# Interface edits in a minibinder against a bacterial DUF3347 domain-containing protein

The starting design is an 86-residue minibinder that lays its third helix across a bacterial DUF3347 domain-containing protein, with its first two helices contributing at the edges.

Target: MKKNIADIDSALSHNEMARLTDIAANFERIGDAEKTQWLPYYYAAYCQVTLAFIKNAVAENDVVADKVDQLLARAEAIEKNNSEISLLKAMNTSLRLMVNPMQRWMEFGEKVRQYSQDAMNQDPANPRPYWFNGVSLKNTPEQFGGGCGTAKPQLDKALELFNSFKPASELHPNWGKQTCEKEAEGCK

Starting design: NLEERLRELLRRLIHATDEDEFRELLREFLEAMEELDEEDEEEEEEEDEDDRAFRDDRNFTKFILYQAFRIVAQTQELRFFFRRRR

A model of the two together, with the target as the first chain:
Amino acid sequence: MKKNIADIDSALSHNEMARLTDIAANFERIGDAEKTQWLPYYYAAYCQVTLAFIKNAVAENDVVADKVDQLLARAEAIEKNNSEISLLKAMNTSLRLMVNPMQRWMEFGEKVRQYSQDAMNQDPANPRPYWFNGVSLKNTPEQFGGGCGTAKPQLDKALELFNSFKPASELHPNWGKQTCEKEAEGCK
Amino acid sequence: NLEERLRELLRRLIHATDEDEFRELLREFLEAMEELDEEDEEEEEEEDEDDRAFRDDRNFTKFILYQAFRIVAQTQELRFFFRRRR
């Protein structure tokens, strides 16, 4: 697990898309073998979601999102009301929105908002939902309720929580801090 | 015509990979929406009842375009986040 998690960061840093796919498959196999751990399924989904964002092959997003839904359903069956799982659901739903935002904004837009709110409610100490909202708002025009004035409180909250967050184990998700710092600095 | 322009800009926003290109497309979209708003204000001043019903349908289309634009902008920010990594 620990080595495989470090391999995610390595693959992302070196833009190794095929390697990221292999890492995702390996996490799924670990989840199927262990059966009682949500983290392998979470990280399999995380690899698939991050790969889809980087690749931006929008026509493929529904196929990826279907797989991520299956992985997150398995993770959720093991640990309910999990803030990290809810956040990945929000991100996965954002991939579906990109396929046809003109037709999907109402149904899937509401799901993104609800999943993000679920993540905050399930663990108010989790920095990542505040990061998600802040990044999403930062470059949204002010006419649509975005901009640095609305994004910075969210990013600042996320940074506060990143500094105080005590993960349940060394395997717990810990990504996002450095880029959150950069995004908050962009909103002076 | 402006509606067709906005739909094409939205498609380009969805598929944009370069951040500088994305920022320019954002600006172009907002300018085209402003032009559409100005066009609608002129029509409203001269409209009858039949024109009002047609304008209401266009106002709903503009609302959908704004919602789609907001979603695309928000999602692309997440994409640029993951490209920066960490």

The early turns of binder helix 3 cover the target's Met98, Pro101, Met102 and Trp105, a hydrophobic patch also reached by Leu10 and Ile14 of helix 1. Farther along, the binder's Leu78, Phe81 and Phe82 meet an aromatic cluster of target residues Phe53, Trp131 and Phe132. Helices 2 and 3 also touch a target loop spanning Asn139 to Phe144.

All structures and binding changes described here are computational predictions, not experimental observations.

## 1. Arg85 to Gln

As far as predicted binding goes, Arg85 to Gln is neutral. Near the end of helix 3, the arginine rests against target Leu12, whereas glutamine only grazes Leu12 and Ser13. The binder's Arg86 picks up target Ser13, which may offset the loss. The starting design remains the running best.

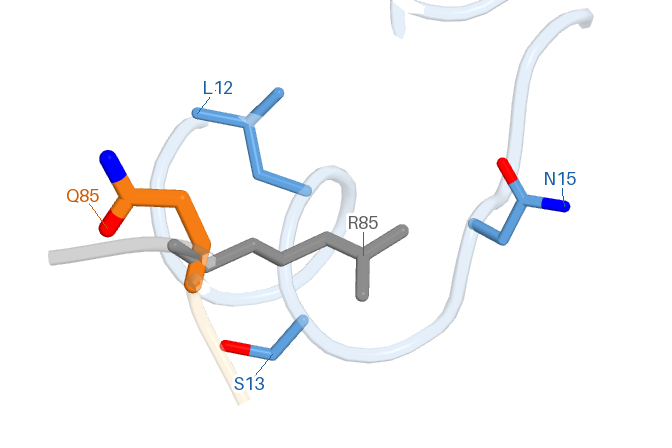
Arg85 to Gln, with the old side chain in gray, the new one in orange, and target Leu12, Ser13 and Asn15 in blue. In every panel, a dashed line is a polar contact in that particular model; the discussion ignores those that don't recur across predictions.

## 2. Phe81 to Tyr

In the model, Phe81 to Tyr renders the binder no more or less sticky toward the target. This helix 3 ring keeps target Thr179 but leaves Trp131 for Trp175 and Gly176, hydrogen bonding to the glycine backbone. The binder's Leu30 also loses target Pro141. Gains and losses appear to cancel, and the edit is not kept.

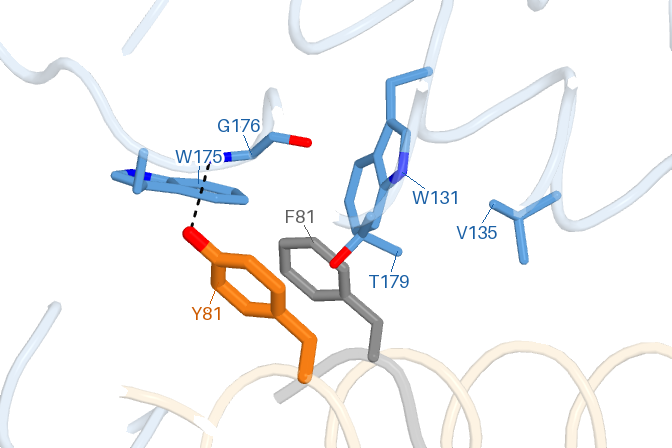
Phe81 to Tyr among target Trp131, Trp175, Gly176 and Thr179.

## 3. Leu78 to Trp, Arg84 to Tyr and Arg85 to Leu

Together, Leu78 to Trp, Arg84 to Tyr and Arg85 to Leu weaken predicted binding. All lie in helix 3. Trp78 meets the same target aromatics as leucine, Tyr84 stays marginal, and Leu85 shifts from target Leu12 to Trp175. Although the binder gains hydrogen bonds to target Ile54 and Asn56, the mutant is discarded. Tryptophan's bulk or the loss of two positive charges could be responsible, but the contacts do not settle this.

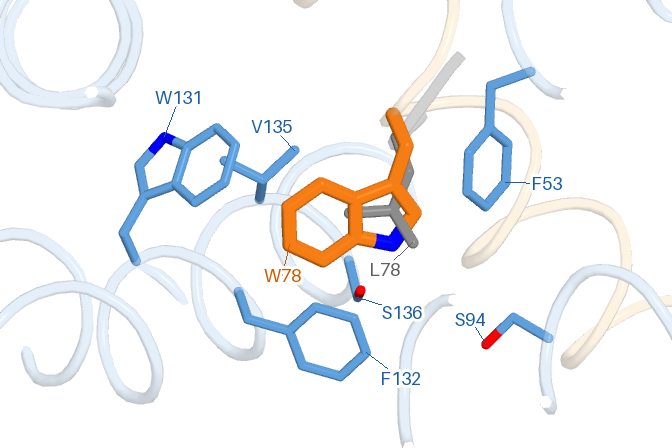
Leu78 to Trp beside target Phe53, Trp131 and Phe132.

## 4. Arg23 to His

For computed binding, Arg23 to His is neutral. Both side chains only brush target Asn139 from helix 2, so there is probably little interaction to lose. The running best is unchanged.

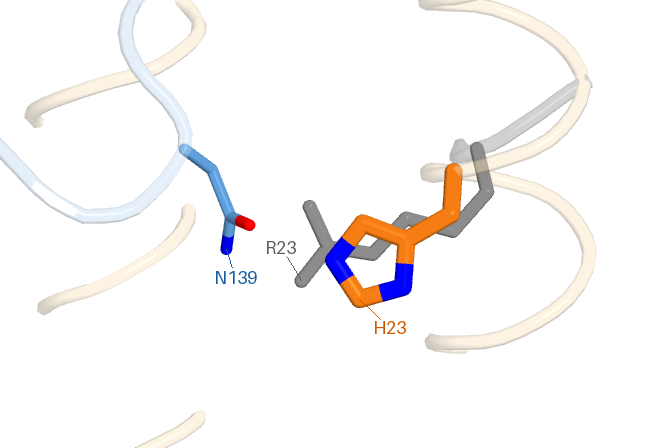
Arg23 to His near target Asn139.

## 5. Leu10 to Tyr

Leu10 to Tyr is predicted to render the binder far less sticky toward the target. Leucine in helix 1 lies against target Met102, and tyrosine reaches Pro101 as well. Contacts shift elsewhere, with the binder's Leu78 losing target Trp131 and Arg85 losing target Leu12, while others form. A larger ring with a polar tip may fit this nonpolar patch poorly and disturb how the binder sits. Leucine stays.

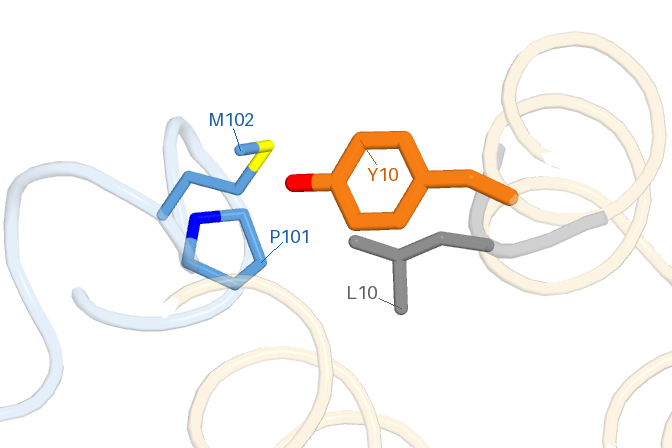
Leu10 to Tyr against target Pro101 and Met102.

## 6. Ile14 to Tyr, Phe63 to Asn and Arg85 to Lys

The combination of Ile14 to Tyr, Phe63 to Asn and Arg85 to Lys greatly weakens modelled binding. In the running best, Ile14 nestles against target Val58, Met98 and Pro101, and its backbone hydrogen bonds to Asn56. Phe63 covers target Trp105, and Arg85 touches target Leu12. The mutant cannot be placed reliably, so its contacts are unknown. Disturbed hydrophobic packing is a plausible cause, although no single edit can be blamed. None is kept.

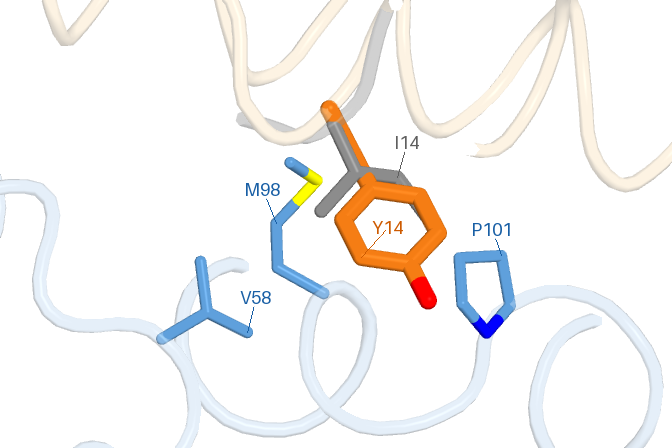
Ile14 to Tyr with target Val58, Met98 and Pro101.

## 7. Arg23 to Asn, Gln76 to Lys and Leu78 to Ile

As far as predicted binding goes, Arg23 to Asn, Gln76 to Lys and Leu78 to Ile are jointly neutral. Asn23 makes no lasting contact, and Lys76 gives up glutamine's contact with target Met98. Ile78 retains target Phe53, Trp131 and Phe132, suggesting that this cluster accepts another aliphatic side chain of the same size. The starting design remains the running best.

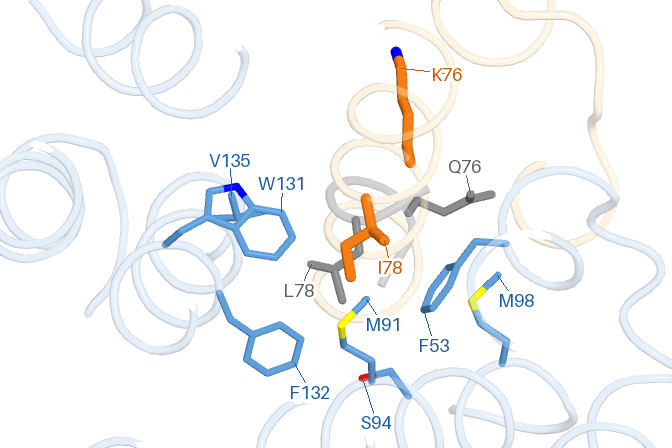
Leu78 to Ile and Gln76 to Lys near target Phe53, Met98, Trp131 and Phe132.

## 8. Ile14 to Phe

In the model, Ile14 to Phe renders the binder much less sticky toward the target. As with the mutant carrying tyrosine here, no dependable bound arrangement emerges, but this time the helix 1 edit stands alone. The space between target Val58, Met98 and Pro101 probably suits a compact branched side chain and cannot house a ring, however hydrophobic. Isoleucine stays.

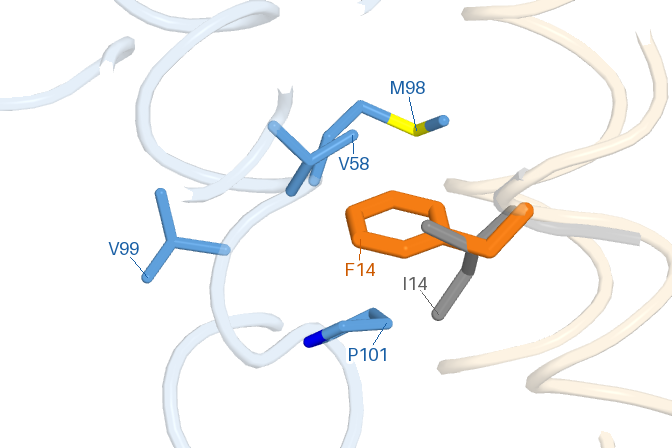
Ile14 to Phe, laid onto the earlier design's pose, with target Val58, Met98, Val99 and Pro101.

## 9. Ile71 to His

Ile71 to His strengthens predicted binding to the target. From the middle of helix 3, histidine keeps isoleucine's contacts with target Leu97 and Trp105 and extends to Gly109. Its flat ring may fit well beside the tryptophan, using room left by glycine's lack of a side chain. Elsewhere, the backbone of binder Ala16 gains a hydrogen bond to target Asn56, while Arg85 leaves target Leu12. This mutant becomes the running best.

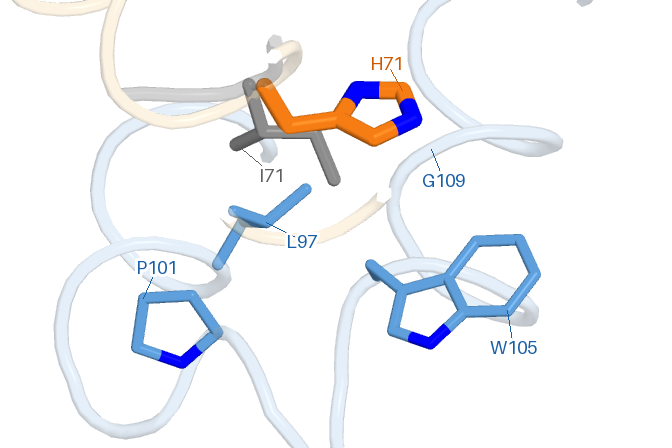
Ile71 to His beside target Leu97, Trp105 and Gly109.

## 10. Leu30 to Thr

For modelled binding, Leu30 to Thr is neutral. In the running best, this helix 2 leucine only skims target Phe144. Threonine settles against both Gln143 and Phe144 in the target loop, and the binder's Met33 also reaches Phe144. The added contacts bring no evident benefit, and the edit is not kept.

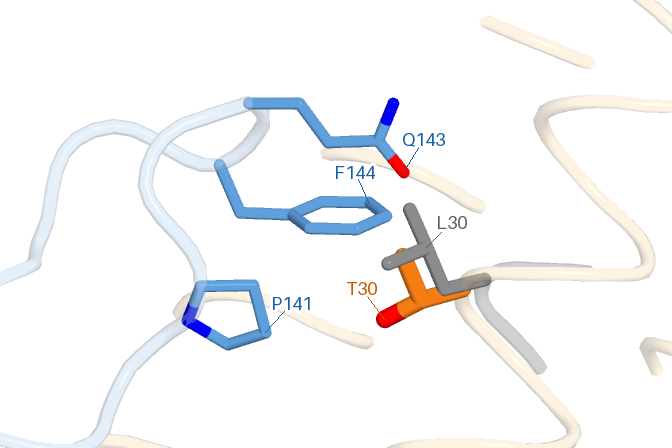
Leu30 to Thr near target Pro141, Gln143 and Phe144.

## 11. Tyr66 to Arg

Tyr66 to Arg is predicted to render the binder stickier toward the target. The helix 3 tyrosine contacts target Gln143 and Phe144 and hydrogen bonds to the Gln143 backbone, whereas arginine keeps only Phe144. The binder's Gln74 gains target Thr140, and Arg79 loses a hydrogen bond to the backbone of target Phe53. Arginine can pair favorably with an aromatic ring, but the contacts alone do not explain the gain. Arg66 joins His71 in the running best.

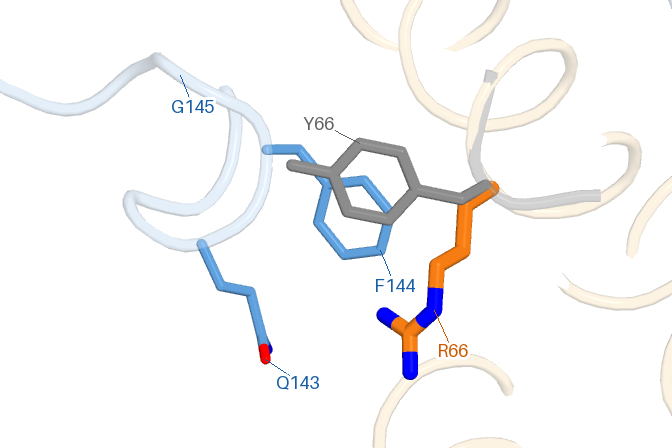
Tyr66 to Arg beside target Gln143, Phe144 and Gly145.

## 12. Ala16 to Thr, Arg23 to Asn and Gln67 to Met

Together, Ala16 to Thr, Arg23 to Asn and Gln67 to Met weaken computed binding. Thr16, in a binder loop, preserves the backbone hydrogen bond to target Asn56, and Met67 lies on target Trp105 as glutamine does. Arg23 now rests against target Asn139 in the running best, a contact the shorter asparagine loses. That may contribute, but other contacts along the target loop also rearrange, and the edits cannot be separated. All are discarded.

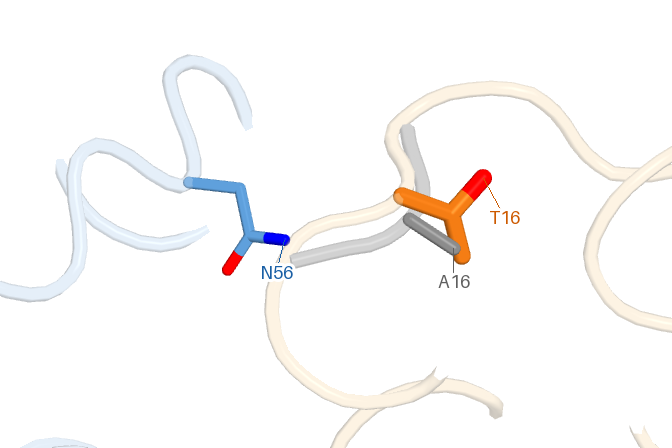
Ala16 to Thr next to target Asn56.

## 13. Leu30 to Thr with Arg66 present

As far as predicted binding goes, Leu30 to Thr is again neutral. Leucine now touches target Pro141, Gln143 and Phe144, and threonine gives up Pro141. The binder's Phe29 gains target Phe144, and Glu34 hydrogen bonds to target Gln143, so neighbors may compensate for the smaller side chain. The running best is unchanged.

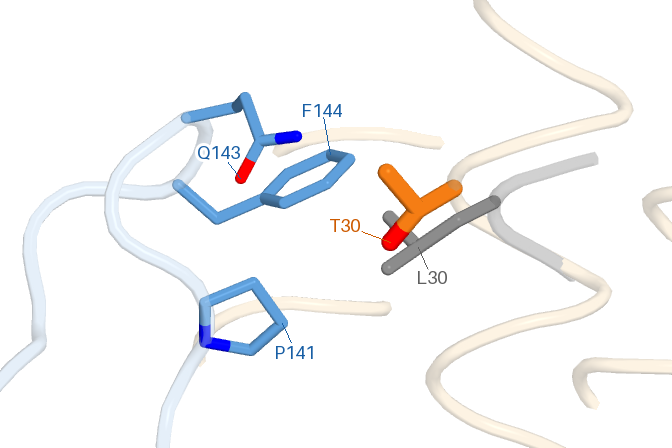
Leu30 to Thr facing target Pro141, Gln143 and Phe144.

## 14. Arg70 to Phe

In the model, Arg70 to Phe renders the binder less sticky toward the target. The helix 3 arginine contacts target Phe144, and phenylalanine adds Leu137 and Thr140. Among other shifts, the binder's Gln74, Leu78 and Phe82 lose target Thr140, Val135 and Trp131, respectively. The ring may win local packing at the expense of the fit farther along the helix, or the lost charge may matter. Arginine stays.

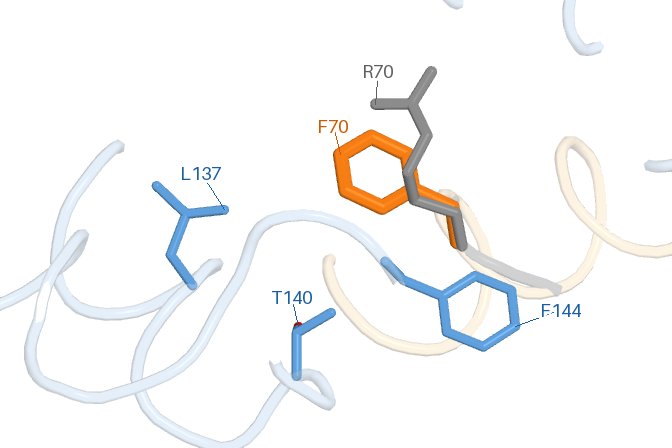
Arg70 to Phe among target Leu137, Thr140 and Phe144.

## 15. Leu30 to Thr, Glu77 to Asn and Arg85 to Gln

The combination of Leu30 to Thr, Glu77 to Asn and Arg85 to Gln strengthens predicted binding. In helix 3, Asn77 keeps glutamate's contacts with target Ser136 and Asn139 and adds hydrogen bonds to Thr140 and the Ser136 backbone. Thr30 again releases target Pro141. Gln85 forfeits the contacts arginine has in the running best: a salt bridge to target Asp9, a hydrogen bond to Tyr46 and packing against Leu12. The binder's Arg23 also gains a hydrogen bond to target Asn139.

Asparagine's short amide can both donate and accept hydrogen bonds, which may suit the junction of target helix and loop. The other edits are neutral alone in earlier mutants, but Asn77 is never tested alone, so the gain belongs to the combination. All are carried forward.

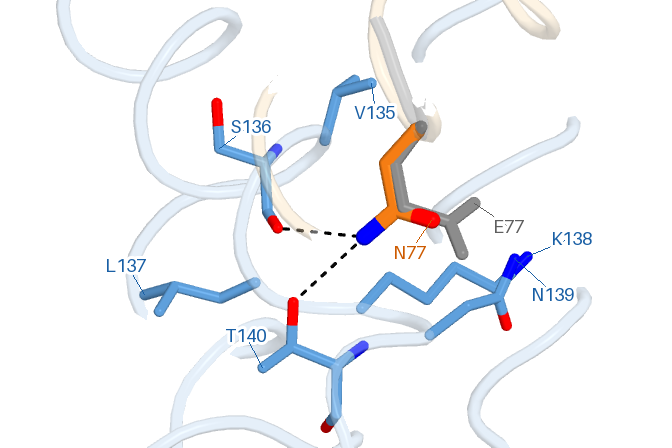
Glu77 to Asn beside target Ser136, Asn139 and Thr140.

## The final design and what the target favors

The overall best design carries Leu30 to Thr, Tyr66 to Arg, Ile71 to His, Glu77 to Asn and Arg85 to Gln. Its interface is modelled with confidence, and it is predicted to bind far better than the start.

Final design: NLEERLRELLRRLIHATDEDEFRELLREFTEAMEELDEEDEEEEEEEDEDDRAFRDDRNFTKFILRQAFRHVAQTQNLRFFFRRQR

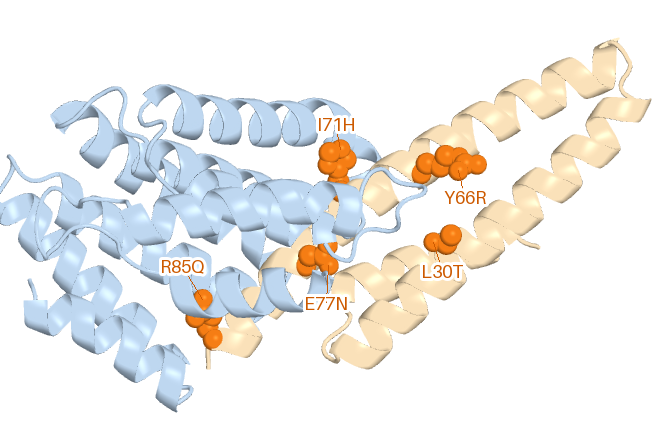
The final complex, with the target in pale blue, the binder in pale orange and the side chains that differ from the start as orange spheres.

The predictions favor a long helix bridging two hydrophobic areas of the target. Around target Met98, Pro101 and Met102, they favor compact nonpolar side chains, particularly the binder's Leu10 and Ile14, with histidine at binder position 71 beside target Trp105. At the target's aromatic cluster, binder position 78 appears to accept leucine or isoleucine and position 81 phenylalanine or tyrosine. The binder's Phe82 also packs here, although it is never varied.

Along the target's Ser136 to Phe144 stretch, the predictions favor polar binder residues: arginine at 66 and 70, and asparagine at 77 in combination with Thr30 and Gln85. Binder positions 23, 30 and 85 tolerate the single edits tried. The predictions argue against aromatic replacements at binder positions 10, 14 and 70, and against choosing a side chain merely because it touches more of the target.